The target is the gamma-butyrobetaine hydroxylase-like N-terminal domain-containing protein from Pentapetalae.

Target sequence: MSEFLRIHSPAVDAKVRSIAGEKVISGRRHVGIMSAEPVGNYGVRIVFDDLHNTGIYSWDYLYHLGSNKFSLMRNYIKTLNKYGLKRDPPRRK

Starting nanobody, numbered sequentially rather than by an antibody scheme: QVQLQESGGGLVQAGGSLRLSCAASGRTDGIATMGWFRQAPGKEREFVAAVSLFTDSTYYADSVKGRFTISRDNAKNTVFLQMNSLKPEDTAVYYCAGRILMRISTDESYYDYWGKGTQVTVSS

All structures and outcomes here are computed predictions, with no experiment behind them.

## Round 1: I100V

I100, in the binder's CDR3, rests against target N68 and L72 and hydrogen-bonds through its backbone to target H64. If I had to sum up the prediction for I100V in a word, it'd be worse. The variant cannot be placed reliably on the target. Valine is one carbon shorter and may not reach this helical surface as well. The starting design remains the baseline.

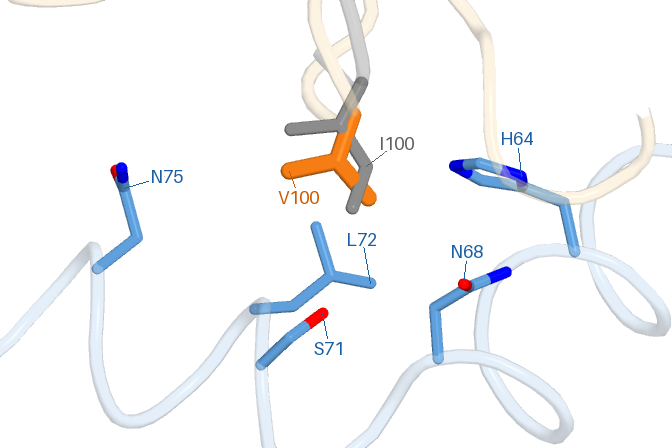
I100V near target H64, N68 and L72, with the old side chain gray, the new one orange and target residues blue. Dashes in these pictures mark polar contacts in a single prediction; the text counts only contacts that most of the models share.

## Round 2: F54D

F54, in CDR2, lies against target D60, Y61 and H64. If F54D is engineered into this binder, the target is predicted to find it a far looser partner. No dependable binding mode emerges. Aspartate removes a broad ring and puts negative charge near target D60, and either could be costly. F54 stays.

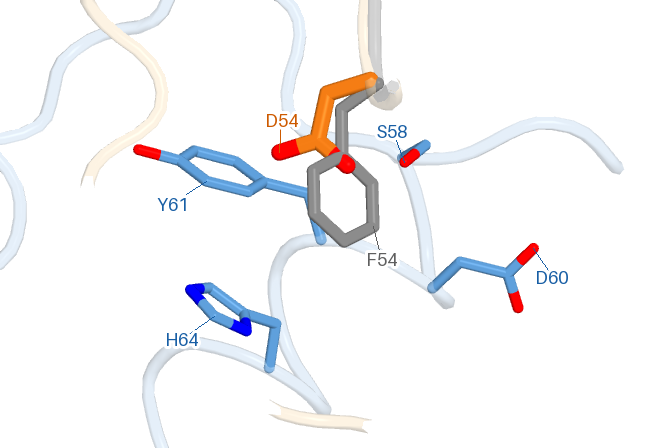
F54D overlaid on the baseline pose, beside target D60, Y61 and H64.

## Round 3: D29S

D29, in CDR1, makes backbone hydrogen bonds to target H64 and N68. With D29S in place, predicted binding is about the same as for the baseline. Serine keeps these bonds, as we might expect of contacts made by the main chain, so the negative charge seems dispensable. The baseline keeps D29.

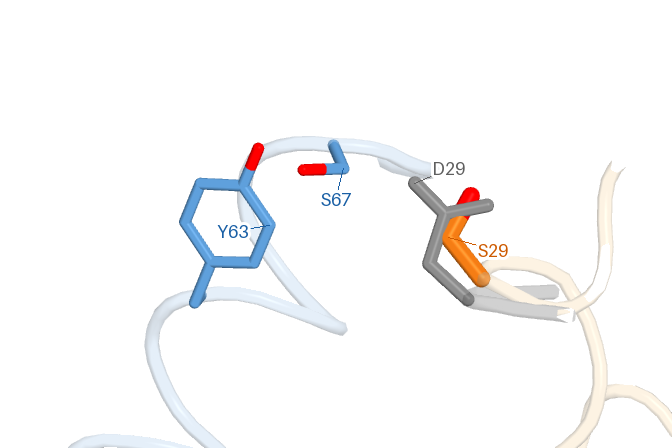
D29S with target Y63 and S67.

## Round 4: F54L

F54L replaces the ring that meets target D60, Y61 and H64 with a branched hydrocarbon. In a few words, the prediction is much worse. The complex has no convincing arrangement. Leucine is nonpolar and uncharged, so hydrophobicity alone appears insufficient: the target's Y61 and H64 probably favor a flat aromatic neighbor. The mutation is dropped.

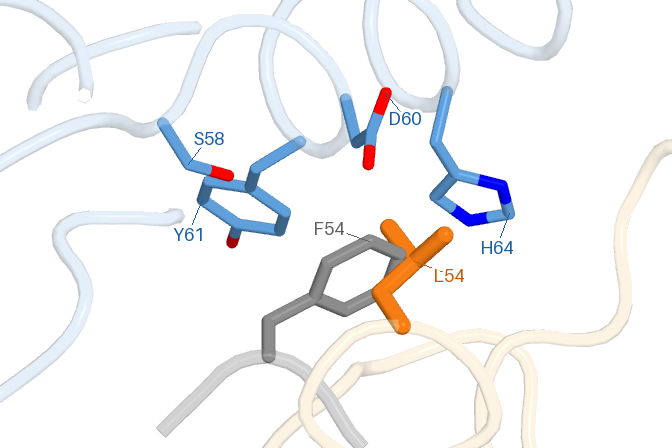
F54L among target D60, Y61 and H64.

## Round 5: M102F

M102, in CDR3, sits against target P10 and Y61. Engineer M102F into the binder, and the target is expected to find it an essentially unchanged partner. Phenylalanine keeps those contacts and adds target S9, while binder R103 gains a hydrogen bond to the S9 backbone. The site seems to accept either large nonpolar residue, and extra contacts do not guarantee a gain. We keep M102.

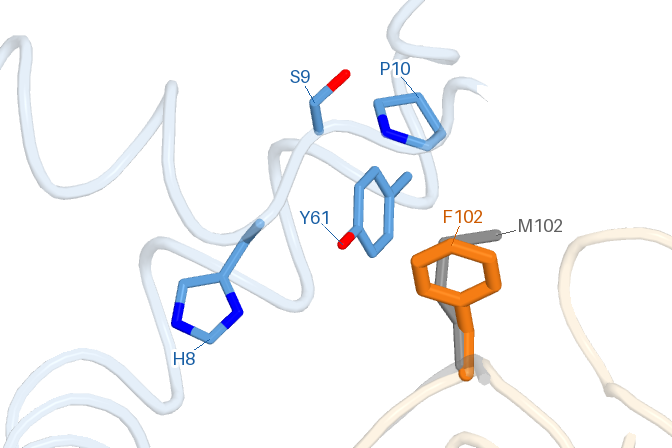
M102F beside target S9, P10 and Y61.

## Round 6: G30L/I100L/L101F

In CDR1, G30 only grazes target H64 and N68. In CDR3, I100 engages target H64, N68 and L72, while L101 just brushes target H8, E22 and L72. With G30L/I100L/L101F in place, predicted binding is stronger than for the baseline, and this variant takes over that role.

L30 remains marginal. L100 keeps the isoleucine's contacts and adds target S71, and F101 settles against target H8. Binder R103 gains hydrogen bonds to the backbone of target S9 and A11, and binder D107 meets target A20. The bonds from binder D29 to target N68 and from binder Y110 to target Y83 are lost. A closer CDR3 fit is a plausible explanation, but this round cannot credit any single mutation.

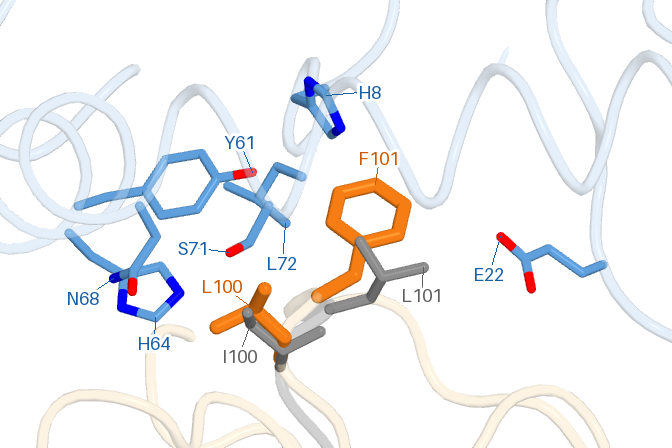
I100L and L101F with target H8, H64, N68, S71 and L72.

## Round 7: S105M

S105, in CDR3, has only faint contact with target A20 and E22. My summary of the prediction for S105M would be far worse. The variant finds no well-defined position on the target. A residue with little contact can still have little room, and methionine may crowd the target loop or disturb the turn of CDR3. S105 is retained.

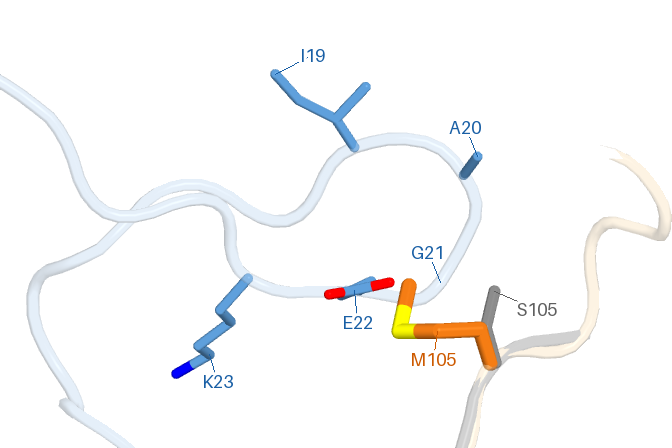
S105M overlaid on the baseline pose, next to the target loop from I19 to K23.

## Round 8: Y110F

Y110, in CDR3, leans on target E22 and T79. If Y110F goes into the binder, the target should find it much the same partner, according to the prediction. F110 contacts target T79, K82 and Y83, and binder F101 gains target L72, N75 and Y76. Binder R103 loses its bond to target A11, and binder D107 leaves target A20. These shifts may cancel out, and the tyrosine hydroxyl seems to add little. The baseline is unchanged.

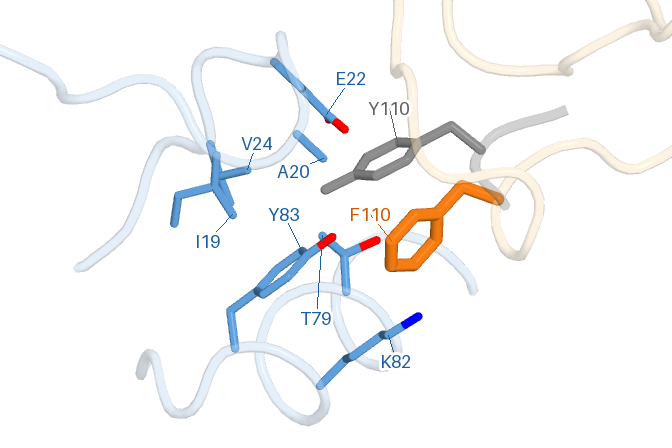
Y110F with target E22, T79, K82 and Y83.

## Round 9: F54R

F54R puts a long, positively charged side chain where the ring meets target D60, Y61 and H64. With it in place, modelled binding is far weaker than for the baseline. No reliable complex is found. Arginine could in principle pair with target D60, but it fares poorly, like aspartate and leucine. Their shared shortcoming is probably the missing aromatic ring. F54 stays.

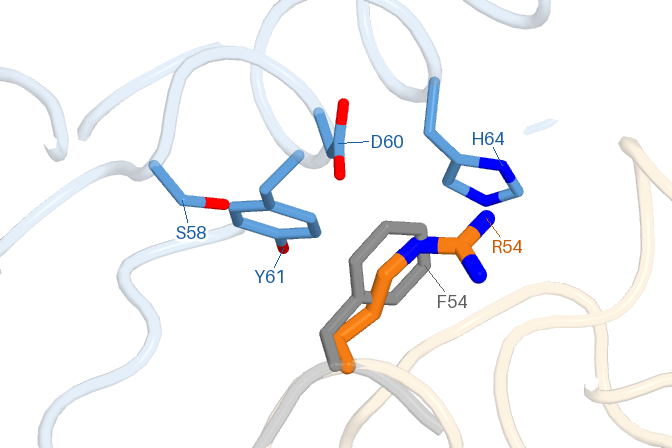
F54R overlaid on the baseline pose, near target D60, Y61 and H64.

## Round 10: L100V/F101L/Y110A

L100 engages target H64, N68, S71 and L72, F101 lies against target H8, and Y110 touches target E22 and T79. Summed up briefly, the prediction for L100V/F101L/Y110A is much worse. The binder's placement becomes uncertain. Each mutation shrinks a CDR3 side chain, so lost contact surface is a likely cause, though we cannot divide the blame. None is adopted.

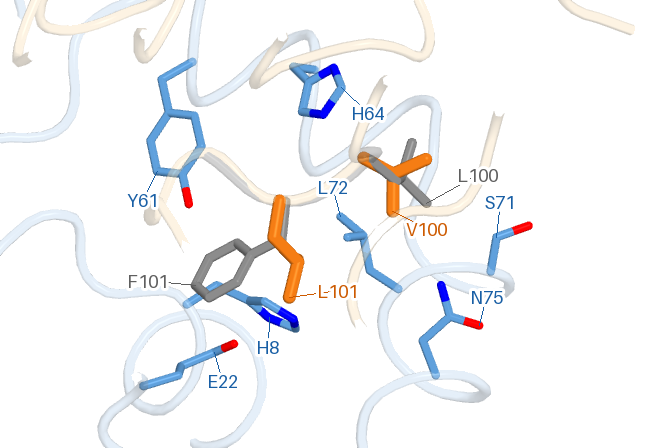
L100V and F101L overlaid on the baseline pose, with target H8, H64, S71 and L72.

## Round 11: F101L

F101L alone returns the residue facing target H8 to its starting identity. If it is engineered into the baseline, the target is predicted to find the binder a far looser partner. There is no trustworthy model of the complex. This isolates one mutation from round 6 and suggests that the ring against H8 matters, at least alongside binder L30 and L100. F101 is kept.

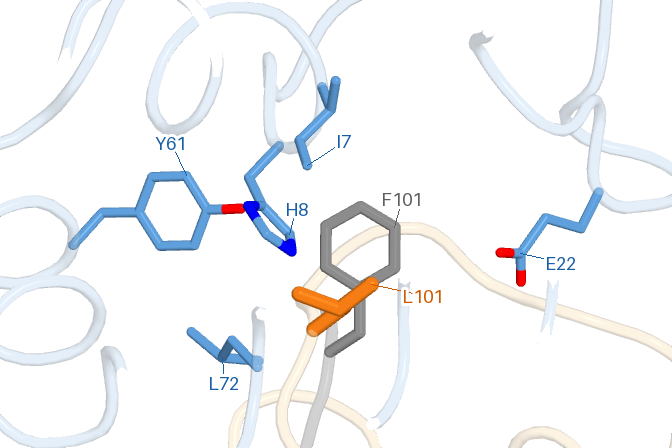
F101L near target H8, E22 and L72.

## Round 12: Y110Q

Y110Q exchanges the ring lying against target E22 and T79 for a slimmer, flexible amide. With it in place, predicted binding is far stronger than for the baseline, and this becomes the new baseline.

Q110 both touches target T79 and hydrogen-bonds to it. Binder F101 gains target L72, and binder T106 forms hydrogen bonds to the backbone of target A20, which binder D107 no longer contacts. Since phenylalanine made little difference here, the likely advantage is a polar group suited to the threonine, with less bulk letting CDR3 settle against the target loop.

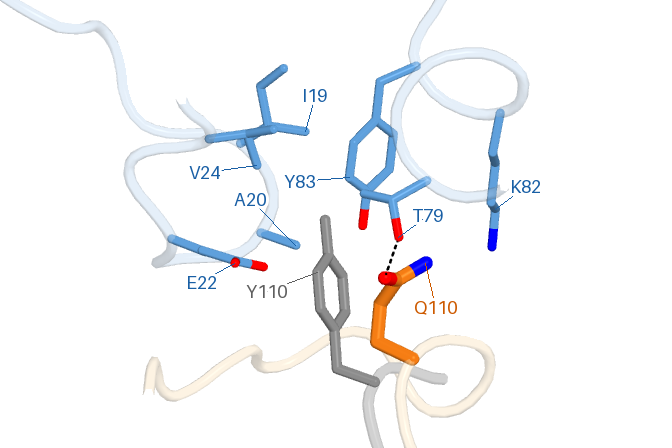
Y110Q with target A20, E22, T79 and Y83.

## Round 13: T106L

T106, in CDR3, touches target A20 and hydrogen-bonds to its backbone, in part through its own main chain. One word for the predicted effect of T106L would be better. Leucine gives up the hydroxyl's bond, keeps the backbone-to-backbone one, and covers both target A20 and G21. Alanine and glycine offer a small, largely nonpolar surface, and covering it probably outweighs the lost bond. T106L joins the baseline.

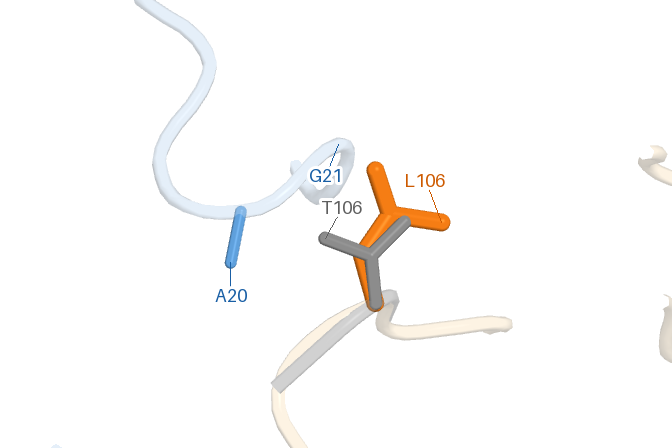
T106L beside target A20 and G21.

## Round 14: M102P

M102P places a proline where methionine reaches target P10 and Y61. Built into this binder, it is expected to give the target a much looser partner. The variant has no clear binding mode. Methionine and phenylalanine both offer reach, whereas proline is short, restricts the backbone and lacks an amide hydrogen. It may therefore both lose contact and distort CDR3. M102 stays.

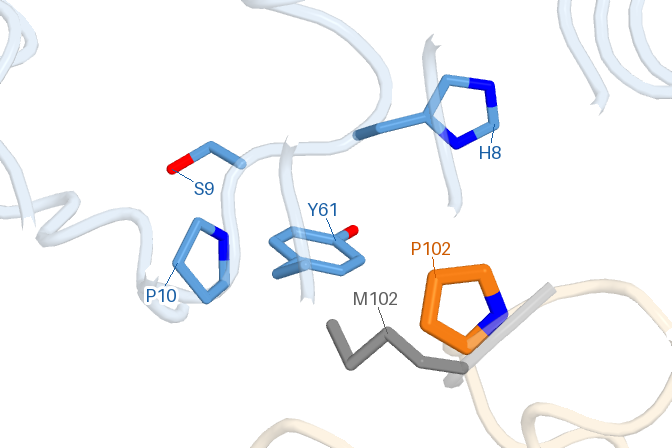
M102P near target P10 and Y61.

## Round 15: F54L/R99I/S105F

F54 meets target D60, Y61 and H64. In CDR3, R99 forms a salt bridge with target E22, and S105 skims target A20, E22 and Y83. With F54L/R99I/S105F in place, computed binding is far weaker than for the baseline. The complex cannot be modelled with confidence. F54L was very costly alone in round 4 and might suffice here. Losing the salt bridge and enlarging position 105 may also hurt, but their effects cannot be separated. The baseline stands.

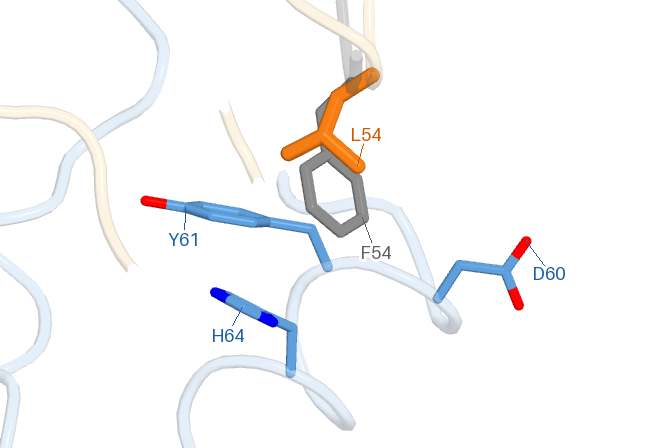
F54L overlaid on the baseline pose, with target D60, Y61 and H64.

## Round 16: I104L

I104, in CDR3, makes only glancing contact with target G21 and E22. If I had to sum up the prediction for I104L, it'd be far worse. L104 is just as peripheral. Binder F101 gains target N75 and Y76, and binder R103 loses its bond to target A11. Similar shifts cost nothing overall in round 8, so the contacts do not explain this result. Isoleucine's branching near the backbone may help shape the loop. We keep I104.

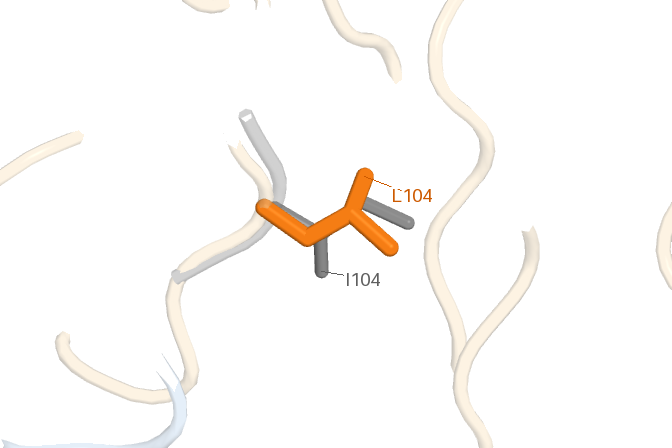
I104L, with no target residue close enough to be drawn.

## Round 17: D29H

In the baseline, D29 hydrogen-bonds through its backbone to target H64. If D29H is engineered into the binder, the target is predicted to find it a far looser partner. H29 keeps that bond. Binder F101 gains target N75 and Y76, and binder R103 trades its bond to target A11 for one to the backbone of target I7. The contacts again offer no clear explanation. Serine was tolerated in the starting design, so histidine's bulk may unsettle CDR1. D29 stays.

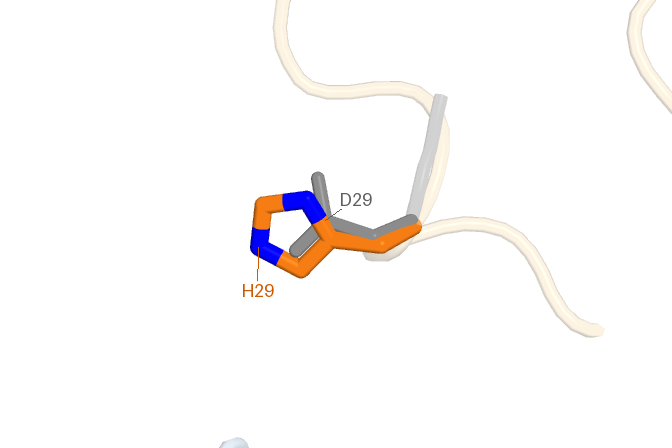
D29H, with no target residue near enough to appear.

## The overall best design

The best design is the one from round 13, carrying G30L/I100L/L101F/T106L/Y110Q. Its interface is modelled with confidence, and it is predicted to bind far better than the starting nanobody.

Final sequence: QVQLQESGGGLVQAGGSLRLSCAASGRTDLIATMGWFRQAPGKEREFVAAVSLFTDSTYYADSVKGRFTISRDNAKNTVFLQMNSLKPEDTAVYYCAGRLFMRISLDESQYDYWGKGTQVTVSS

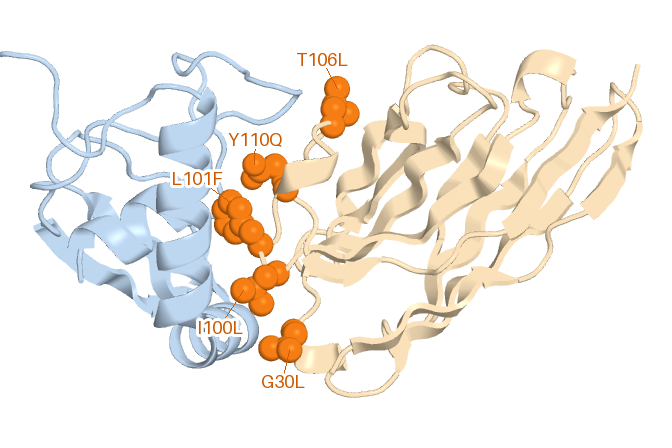
The whole final complex, with the target pale blue, the binder pale orange and side chains that differ from the start as orange spheres.

## What this target wants

The predictions favor aromatic rings at two binder positions: F54 against target D60, Y61 and H64, and F101 against target H8 and L72. Between these patches, leucine at binder position 100 lies along target N68, S71 and L72, and a large nonpolar residue at 102 covers target P10 and Y61. Target H64 also receives backbone hydrogen bonds from binder D29 and L100.

Farther along CDR3, they favor leucine at 106 over target A20 and G21, and glutamine rather than a ring at 110, facing target T79. Polar contacts surround these in the final model, although their individual worth is untested. Binder R99 pairs with target E22, and binder R103 bonds to the backbone of target S9 and A11. Binder D107 engages target K82 and Y83, binder S109 bonds to target K82, and binder D112 to target N75.

In the binder, the predictions argue against removing the ring at 54 or 101, valine at 100, proline at 102 and added bulk at 105. They also disfavor leucine at 104 and histidine at 29, so side chains that hardly meet the target should not be assumed free to change.